# Nanobody substitutions against nucleoside diphosphate kinase

The target is nucleoside diphosphate kinase from Candidatus Sneabacter namystus.

Target sequence: MQMEQTFSIIKPDGVKRNLIGKILSYFEDNGLKIVAIKICHVSEEQIRKLYIEHTEKAFFPEVLEFMKSAPVCMQILEGENSVLKNRSIMGDTDPKAAPKGTIRGDLASSIEANLVHGAATLADAQREISIFFPEWKNR

Starting nanobody, numbered sequentially along the chain: QVQLVESGGGLVQPGRSLRLSCAASGYSISTLAMAWYRQAPGKQRELVASIINPRRINYADSVKGRFTISRDNGKNTVYLQMNSLKPEDTAVYYCNVVGSEYWGQGTQVTVSS

Predicted complex (target, then binder):
């Protein structure tokens, strides 16, 4: 029996601000199990694969520089409806619209520095896990 | 594939109450963060109330003390009890799974003096 899994990144701003532990607590407090975790620099190739639908947009060079600016903490989260639950824990992309009690509503500064990435769909989660955790076996 | 259907809107006089419902299907919303937003003509959509988990319920300043968000997990439904309605509460009210693209189609609330 396999619980649903999703992919999550604590972005460079969260790492630089020493928020890794704080952000991880949101997942566990809301019933998501952390089943894999690592801190690493992400390559430009990985960033382009992650944001494939945005690579030709005018803002993409800034996103690329941002994501390269420090290590990220990436994790696989497991739980009932984990894809949607993770998104609800993160809050809206714009912190001003994100409710208090969510990661972004409590902690984030701006749309550009919004602390976390979470897969939008189960298919996205599977694809993103394959990019960043190529050794991972869905268990 | 969460589907959200709002109901309970209508035309009411100032000072009266309405209860909005947001019935969900396709997924259980019992553990999801849920919110009500509203949008008046010519204005941006604004957060009205949110229920993130049992210990985190938030309200916009303009509705504190008058509105109450709640959920009934047995019915897979989120509610917004709106008391002491004012003309400035007139808007389309939307239910949303926080952080997602799942929105209801909205229910109109009109408070006319």
């Amino acid at each position: 029996m396999q619980m649903e899994q999703t992919f999550s990144i604590i972005k460079p701003d969260g790492v630089k601000r020493n928020l890794i532990g704080k952000i991880l607590s949101y997942f566990e407090d809301n019933g998501l199990k952390i089943v894999a975790i690592k801190i690493c620099h992400v390559s430009e190739e990985q960033i382009r694969k992650l944001y494939i639908e945005h690579t030709e947009k005018a803002f993409f060079p800034e996103v690329l520089e941002f994501m390269k600016s420090a290590p990220v903490c990436m994790q696989i989260l497991e739980g009932e409806n984990s894809v949607l639950k993770n998104r609800s824990i993160m809050g809206d992309t714009d912190p001003k619209a994100a409710p208090k009690g969510t990661i972004r509503g409590d902690l984030a500064s701006s749309i550009e520095a919004n602390l976390v990435h979470g897969a939008a769909t189960l298919a996205d989660a599977q694809r993103e896990i394959s990019i960043f955790f190529p050794e991972w076996k869905n268990r | 594939q969460v589907q959200l259907v709002e109901s309970g809107g209508g035309l009411v006089q100032p000072g009266r109450s309405l209860r909005l419902s947001c019935a969900a299907s396709g997924y259980s919303i019992s553990t999801l963060a849920m919110a009500w937003y509203r949008q008046a003509p010519g204005k941006q959509r604004e957060l009205v109330a949110s229920i993130i988990n049992p210990r985190r319920i938030n309200y916009a300043d303009s509705v504190k003390g008058r509105f109450t968000i709640s959920r009934d997990n047995g019915k897979n439904t989120v509610y917004l009890q709106m008391n002491s309605l004012k003309p400035e509460d007139t808007a389309v009210y939307y239910c949303n799974v926080v952080g997602s693209e799942y929105w209801g189609q909205g229910t109109q609330v009109t408070v006319s003096s």

Every structure and binding outcome here comes from computation, not from experiment.

1. What does A33P do in the binder's CDR1 loop? Predicted binding is improved. Proline rests against target Ser88, as alanine did, and the gains appear nearby: binder Tyr27 adds a hydrogen bond to target Asn81 and contact with target Leu84, while binder Thr31 hydrogen-bonds to target Lys85. Proline restricts the backbone, which may position these neighbours better. This design becomes the parent, the best so far, on which each round builds until something outperforms it.

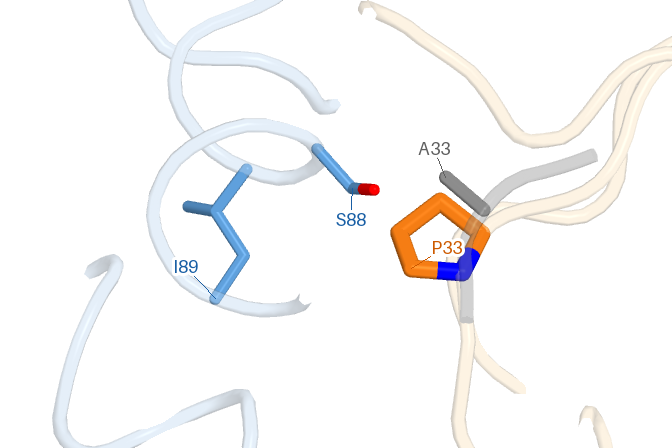
A33P is shown with the old side chain in gray, the new one in orange, and target Ser88 and Ile89 in blue. The close-ups each come from a single predicted structure, whose polar contacts are dashed; a bond that most other predictions lack is treated as absent in the text.

2. How does the parent respond to S28K/V98Y/Y102L? The predicted effect is strongly negative. In the parent, binder Ser28 grazes target Glu80 and Asn81, and binder Tyr102 lies against target Leu84. Binder Val98 touches target Pro99 and hydrogen-bonds through its backbone to target Ser88. The variant cannot be placed reliably on the target. A bulky ring at 98 might crowd CDR3, but any of the substitutions could be responsible.

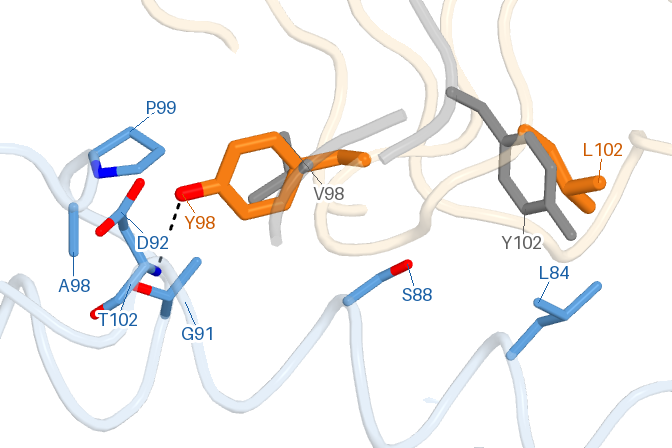
V98Y and Y102L appear with target residues including Leu84, Ser88 and Pro99.

3. What follows from N53S/R56G/S100T, spanning CDR2 and CDR3? The modelled interaction gets weaker. Binder Ser53 lacks asparagine's hydrogen bond to target Asn30, and binder Gly56 gives up arginine's contact with target Gly101 and salt bridge to target Asp106. Binder Thr100 meets target Leu84 and Arg87, where serine only skimmed Leu84, but binder Val97 loses that leucine. New salt bridges, from binder Arg55 to target Asp29 and binder Glu101 to target Arg87, apparently fail to cover the losses.

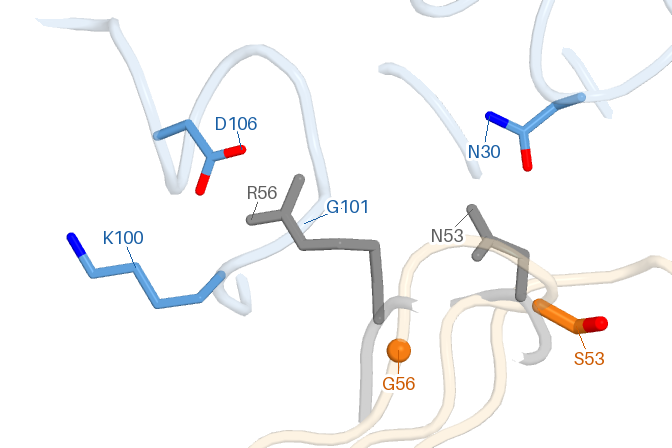
R56G and N53S are drawn with target Asn30, Lys100, Gly101 and Asp106.

4. And N58L, which trades an amide for a hydrocarbon of similar size? It is predicted to be severely damaging. Binder Asn58 lies against target Lys100 and hydrogen-bonds to its backbone. Leucine's side chain cannot form that bond, and no dependable complex emerges, suggesting that polarity matters here.

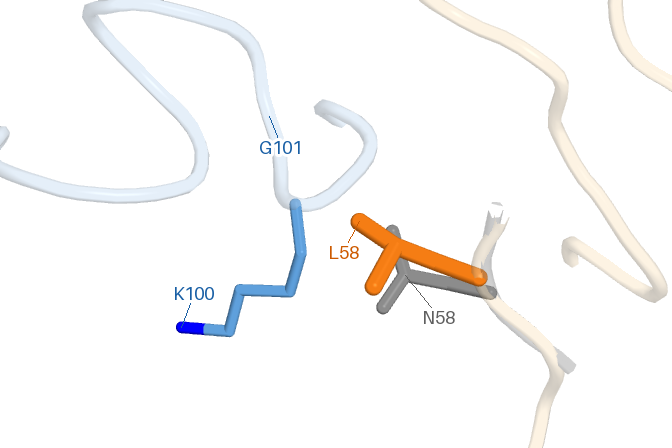
N58L is shown beside target Lys100 and Gly101.

5. Does S50I help or hinder? It is predicted to weaken binding. Both serine and isoleucine touch target Pro99, so the larger side chain finds no new partner. Elsewhere, binder Val98 gains packing against target Ser88, while binder Gly99 loses its backbone hydrogen bond to target Asp92. The added bulk may shift CDR3.

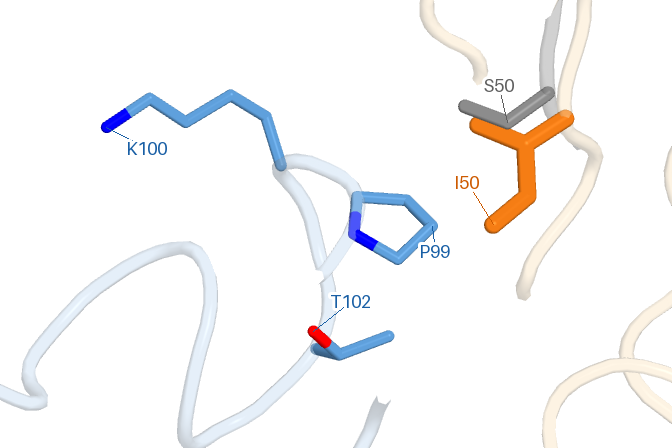
S50I appears with target Pro99, Lys100 and Thr102.

6. What happens with T31Q/V97I/G99D? Predicted binding is greatly reduced. In the parent, binder Thr31 hydrogen-bonds to target Lys85, binder Val97 touches target Leu84, and the backbone of binder Gly99 bonds to target Asp92. The variant has no trustworthy bound structure. An aspartate beside target Asp92 could bring like charges together, though this round does not isolate that effect.

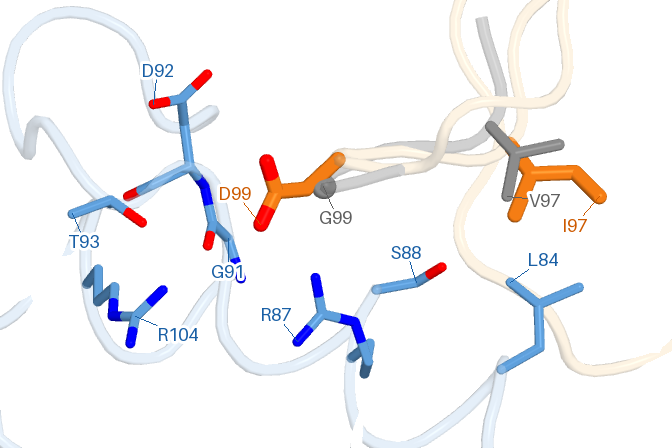
G99D and V97I are drawn with target residues including Leu84, Arg87 and Asp92.

7. How does L32Q/R56S/V98W fare? The modelled interaction gets much weaker, leaving the binder's placement uncertain. Glutamine puts a polar group where binder Leu32 nestled against target Leu84 and Lys85. Serine lacks the reach and charge that binder Arg56 brought to target Gly101 and Asp106, and tryptophan demands far more room than valine near target Ser88 and Pro99. Each is a plausible cause.

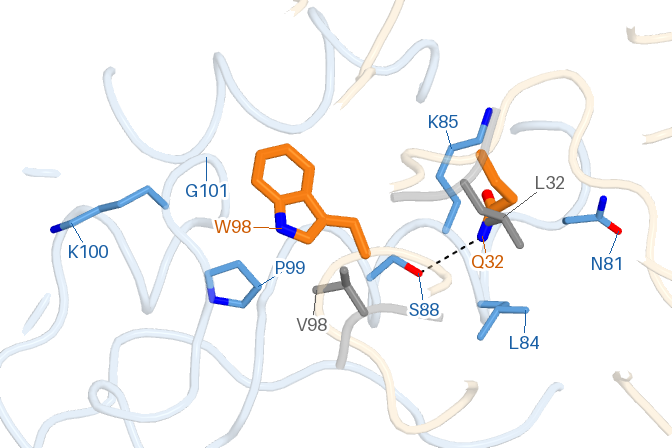
V98W and L32Q appear with target residues including Leu84, Lys85, Ser88 and Pro99.

8. What difference does one extra carbon make in V98I? The predicted effect is negative. Binder Ile98 keeps valine's backbone hydrogen bond to target Ser88 and its contact with target Pro99, so the contacts do not explain the decline.

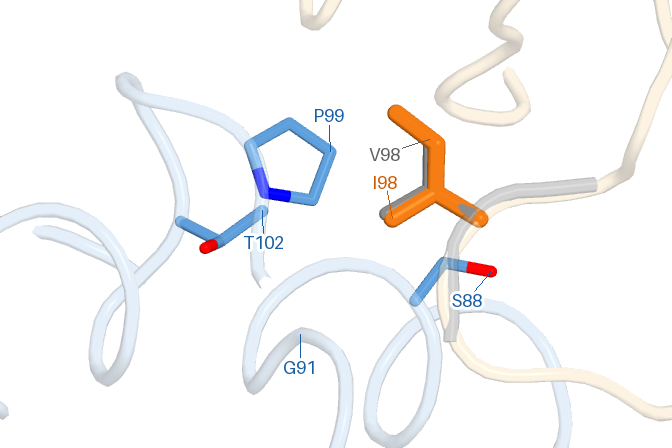
V98I is shown with target Ser88, Gly91, Pro99 and Thr102.

9. What does T31Q do on its own? Predicted binding is reduced. Glutamine hydrogen-bonds to target Lys85 just as threonine did, so no lost contact accounts for the result. A longer, more flexible side chain may cost more to hold in place.

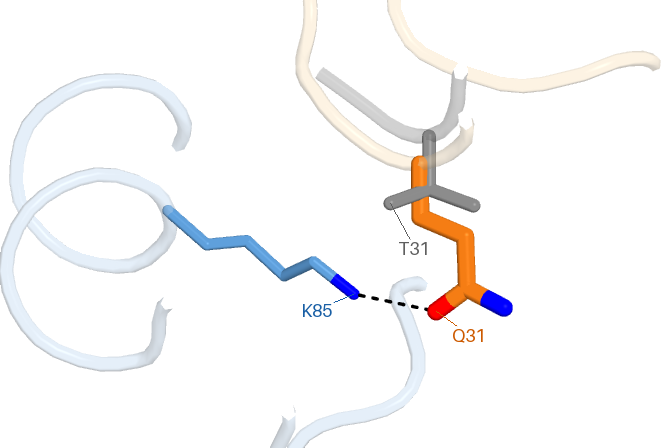
T31Q is drawn beside target Lys85.

10. Where does L32F/P33A/S100T lead? The combination is predicted to be highly damaging, and yields no reliable complex. It enlarges binder Leu32 beside target Leu84 and Lys85, removes the proline next to target Ser88, and alters binder Ser100, which only brushes target Leu84. Undoing the first round's gain probably contributes, but its share is unknown.

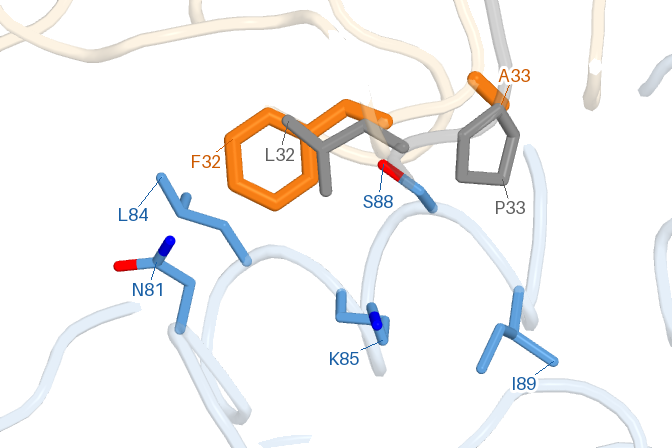
L32F and P33A appear with target residues including Leu84, Lys85 and Ser88.

11. How does an aromatic ring perform in R56Y? The substitution is predicted to weaken binding. Binder Tyr56 keeps contact with target Gly101 and adds target Lys100, but arginine's salt bridge to target Asp106 disappears. Extra surface contact seems a poor exchange for a polar bond at this spot.

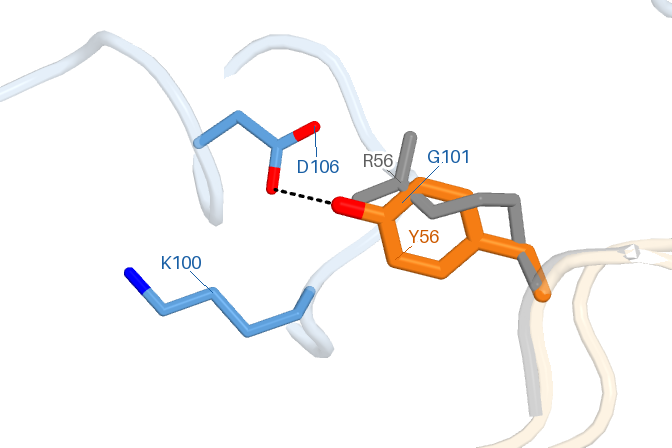
R56Y is shown with target Lys100, Gly101 and Asp106.

12. What if I52S puts a small polar residue in CDR2? Predicted binding is sharply reduced. Binder Ile52 sits against target Gly101, a loop residue with no side chain to shield its backbone. With serine, the model finds no convincing fit, perhaps because too little of that surface is covered.

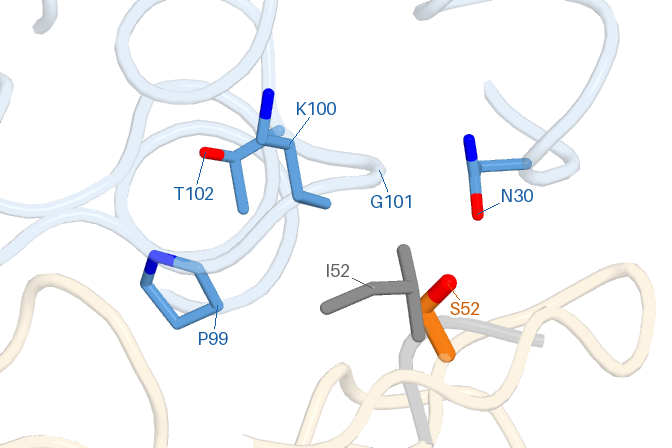
I52S appears with target Asn30 and the target stretch from Pro99 to Thr102.

13. What about I52L, which keeps the size and moves the branch? The predicted effect is strongly negative. Leucine is about as hydrophobic as isoleucine, yet the fit against target Gly101 gives way to an uncertain arrangement. Shape therefore appears to matter alongside size.

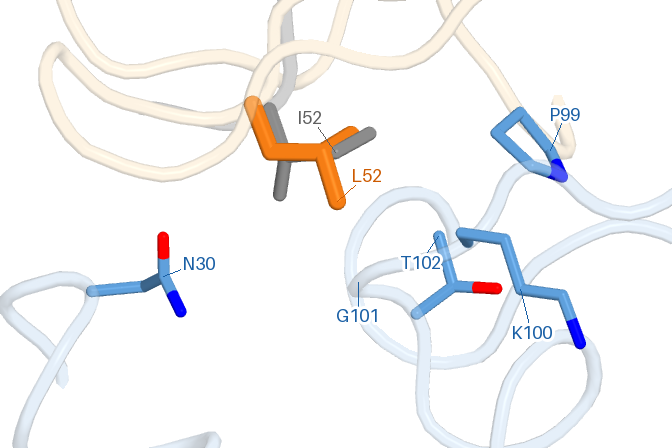
I52L is drawn with target residues including Asn30, Pro99 and Gly101.

14. How does the larger side chain of I52Y compare? The modelled interaction gets far weaker than the parent's. No credible complex shows whether the ring reaches target Gly101. With smaller, equal-sized and larger replacements all disfavored, this site seems to suit isoleucine's particular outline.

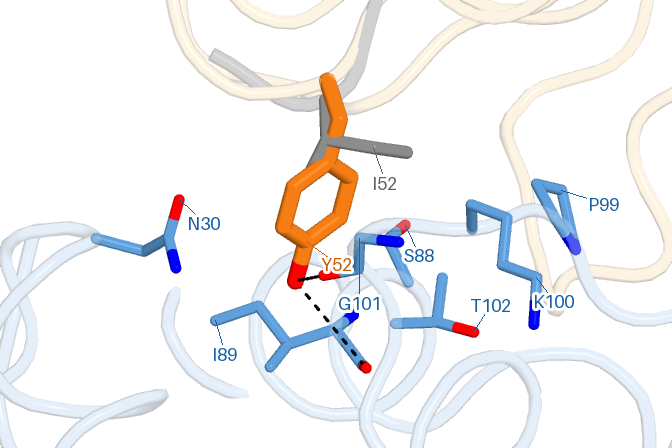
I52Y is shown with target residues including Asn30, Ile89 and Gly101.

15. What comes of adding a methyl group with G99A? It is predicted to strengthen binding greatly. Binder Gly99 made a backbone hydrogen bond to target Asp92, whereas alanine fits against target Gly91 and Asp92. The methyl may fill a small gap and steady CDR3, without the charge that aspartate brought in round 6. The parent now carries A33P/G99A.

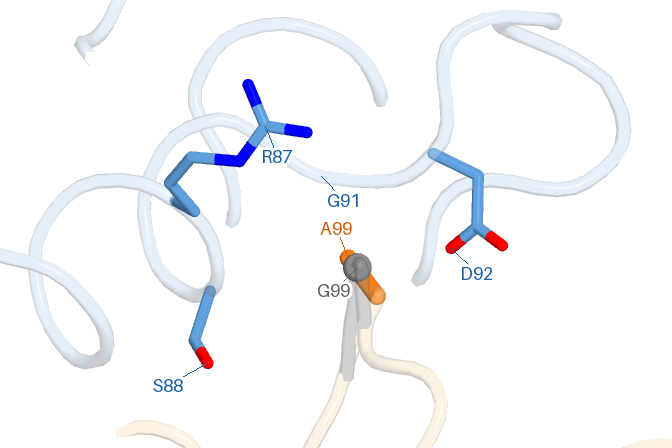
G99A appears with target Arg87, Ser88, Gly91 and Asp92.

16. How does this parent take Y27L/R56N/V98I? The set is predicted to be advantageous. Binder Leu27 keeps contact with target Leu84 but loses tyrosine's hydrogen bond and packing with target Asn81. Binder Asn56 exchanges arginine's contacts, including the salt bridge to target Asp106, for a hydrogen bond to the backbone of target Gly101. Binder Ile98 retains valine's contacts with target Ser88 and Pro99. No single substitution can take the credit, and V98I alone was unfavorable in the earlier parent. All three are carried forward.

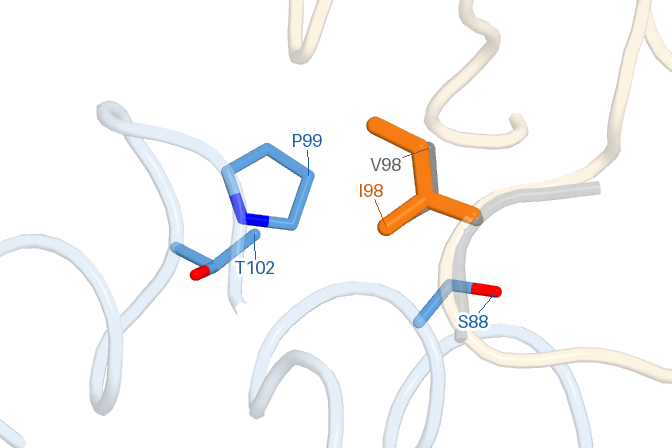
V98I is drawn with target Ser88, Pro99 and Thr102.

17. What is the result of L32I/I52V/I98H? Predicted binding is greatly reduced, and the bound arrangement becomes unclear. The substitutions move a branch beside target Leu84 and Lys85, shorten the side chain over target Gly101, and place a polar ring near target Ser88 and Pro99. Earlier rounds make binder position 52 a suspect, but the effects cannot be separated.

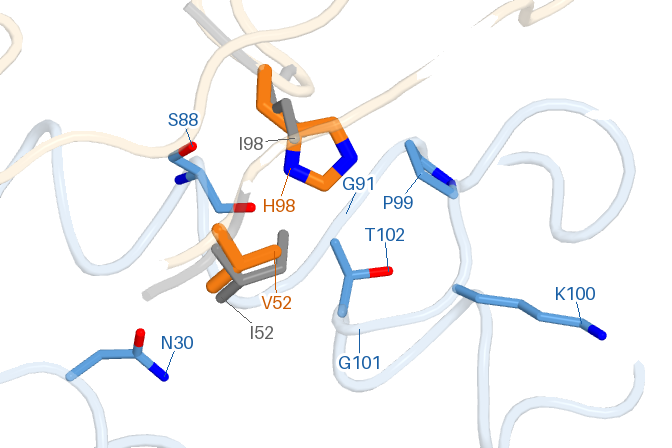
I98H and I52V appear with target residues including Ser88, Pro99 and Gly101.

18. What does L32F do by itself? The modelled interaction gets weaker, so the parent stays. Binder Phe32 keeps leucine's contacts with target Leu84 and Lys85 and adds target Asn81, which binder Leu27 now touches too. These gains do not explain the decline, a reminder that more contact need not mean a better fit.

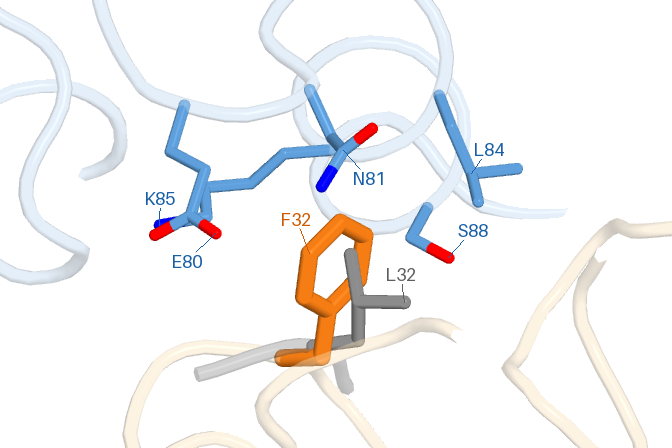
L32F is shown with target residues including Asn81, Leu84 and Lys85.

The best design overall comes from round 16. It carries Y27L/A33P/R56N/V98I/G99A, and its predicted binding is much improved over the start.

Final sequence: QVQLVESGGGLVQPGRSLRLSCAASGLSISTLPMAWYRQAPGKQRELVASIINPRNINYADSVKGRFTISRDNGKNTVYLQMNSLKPEDTAVYYCNVIASEYWGQGTQVTVSS

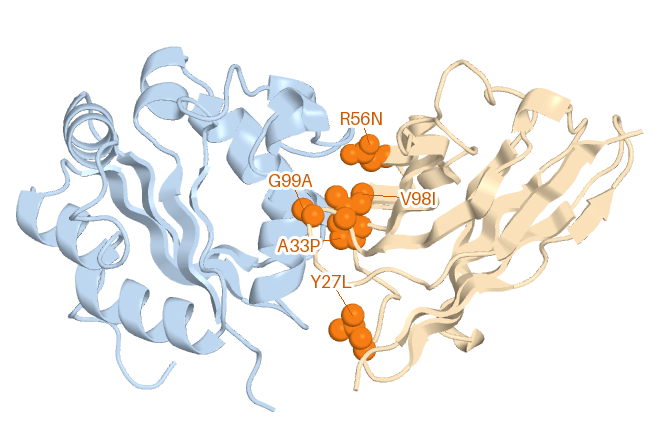
The whole final complex shows the target in pale blue and the binder in pale orange, with side chains that differ from the start as orange spheres.

The predictions favor a binder that covers the target's helical Leu84, Lys85 and Ser88 with mostly hydrophobic side chains. Binder Leu27, Leu32, Val97 and Tyr102 gather around the leucine, binder Thr31 hydrogen-bonds to the lysine, and binder Pro33, preferred over alanine, meets the serine. The backbone of binder Ile98 also bonds to that serine, while Ile98 and binder Leu47 both touch target Pro99.

Along the target's loops, the predictions favor close fit and short polar side chains. They call for a small alanine at binder position 99 against target Gly91 and Asp92, and isoleucine at binder position 52 against target Gly101. Binder Asn56 and Asn58 hydrogen-bond to the target backbone at Gly101 and Lys100 respectively, and nearby binder Asn53 bonds to target Asn30.

The clearest things to avoid in the binder are serine, leucine or tyrosine at 52 and leucine at 58. Smaller predicted penalties attend glutamine at 31, phenylalanine at 32, isoleucine at 50 and tyrosine at 56. At 98, valine beats isoleucine in the only direct comparison. Rings at 98 and aspartate at 99 also look unpromising, though they appear only alongside other substitutions.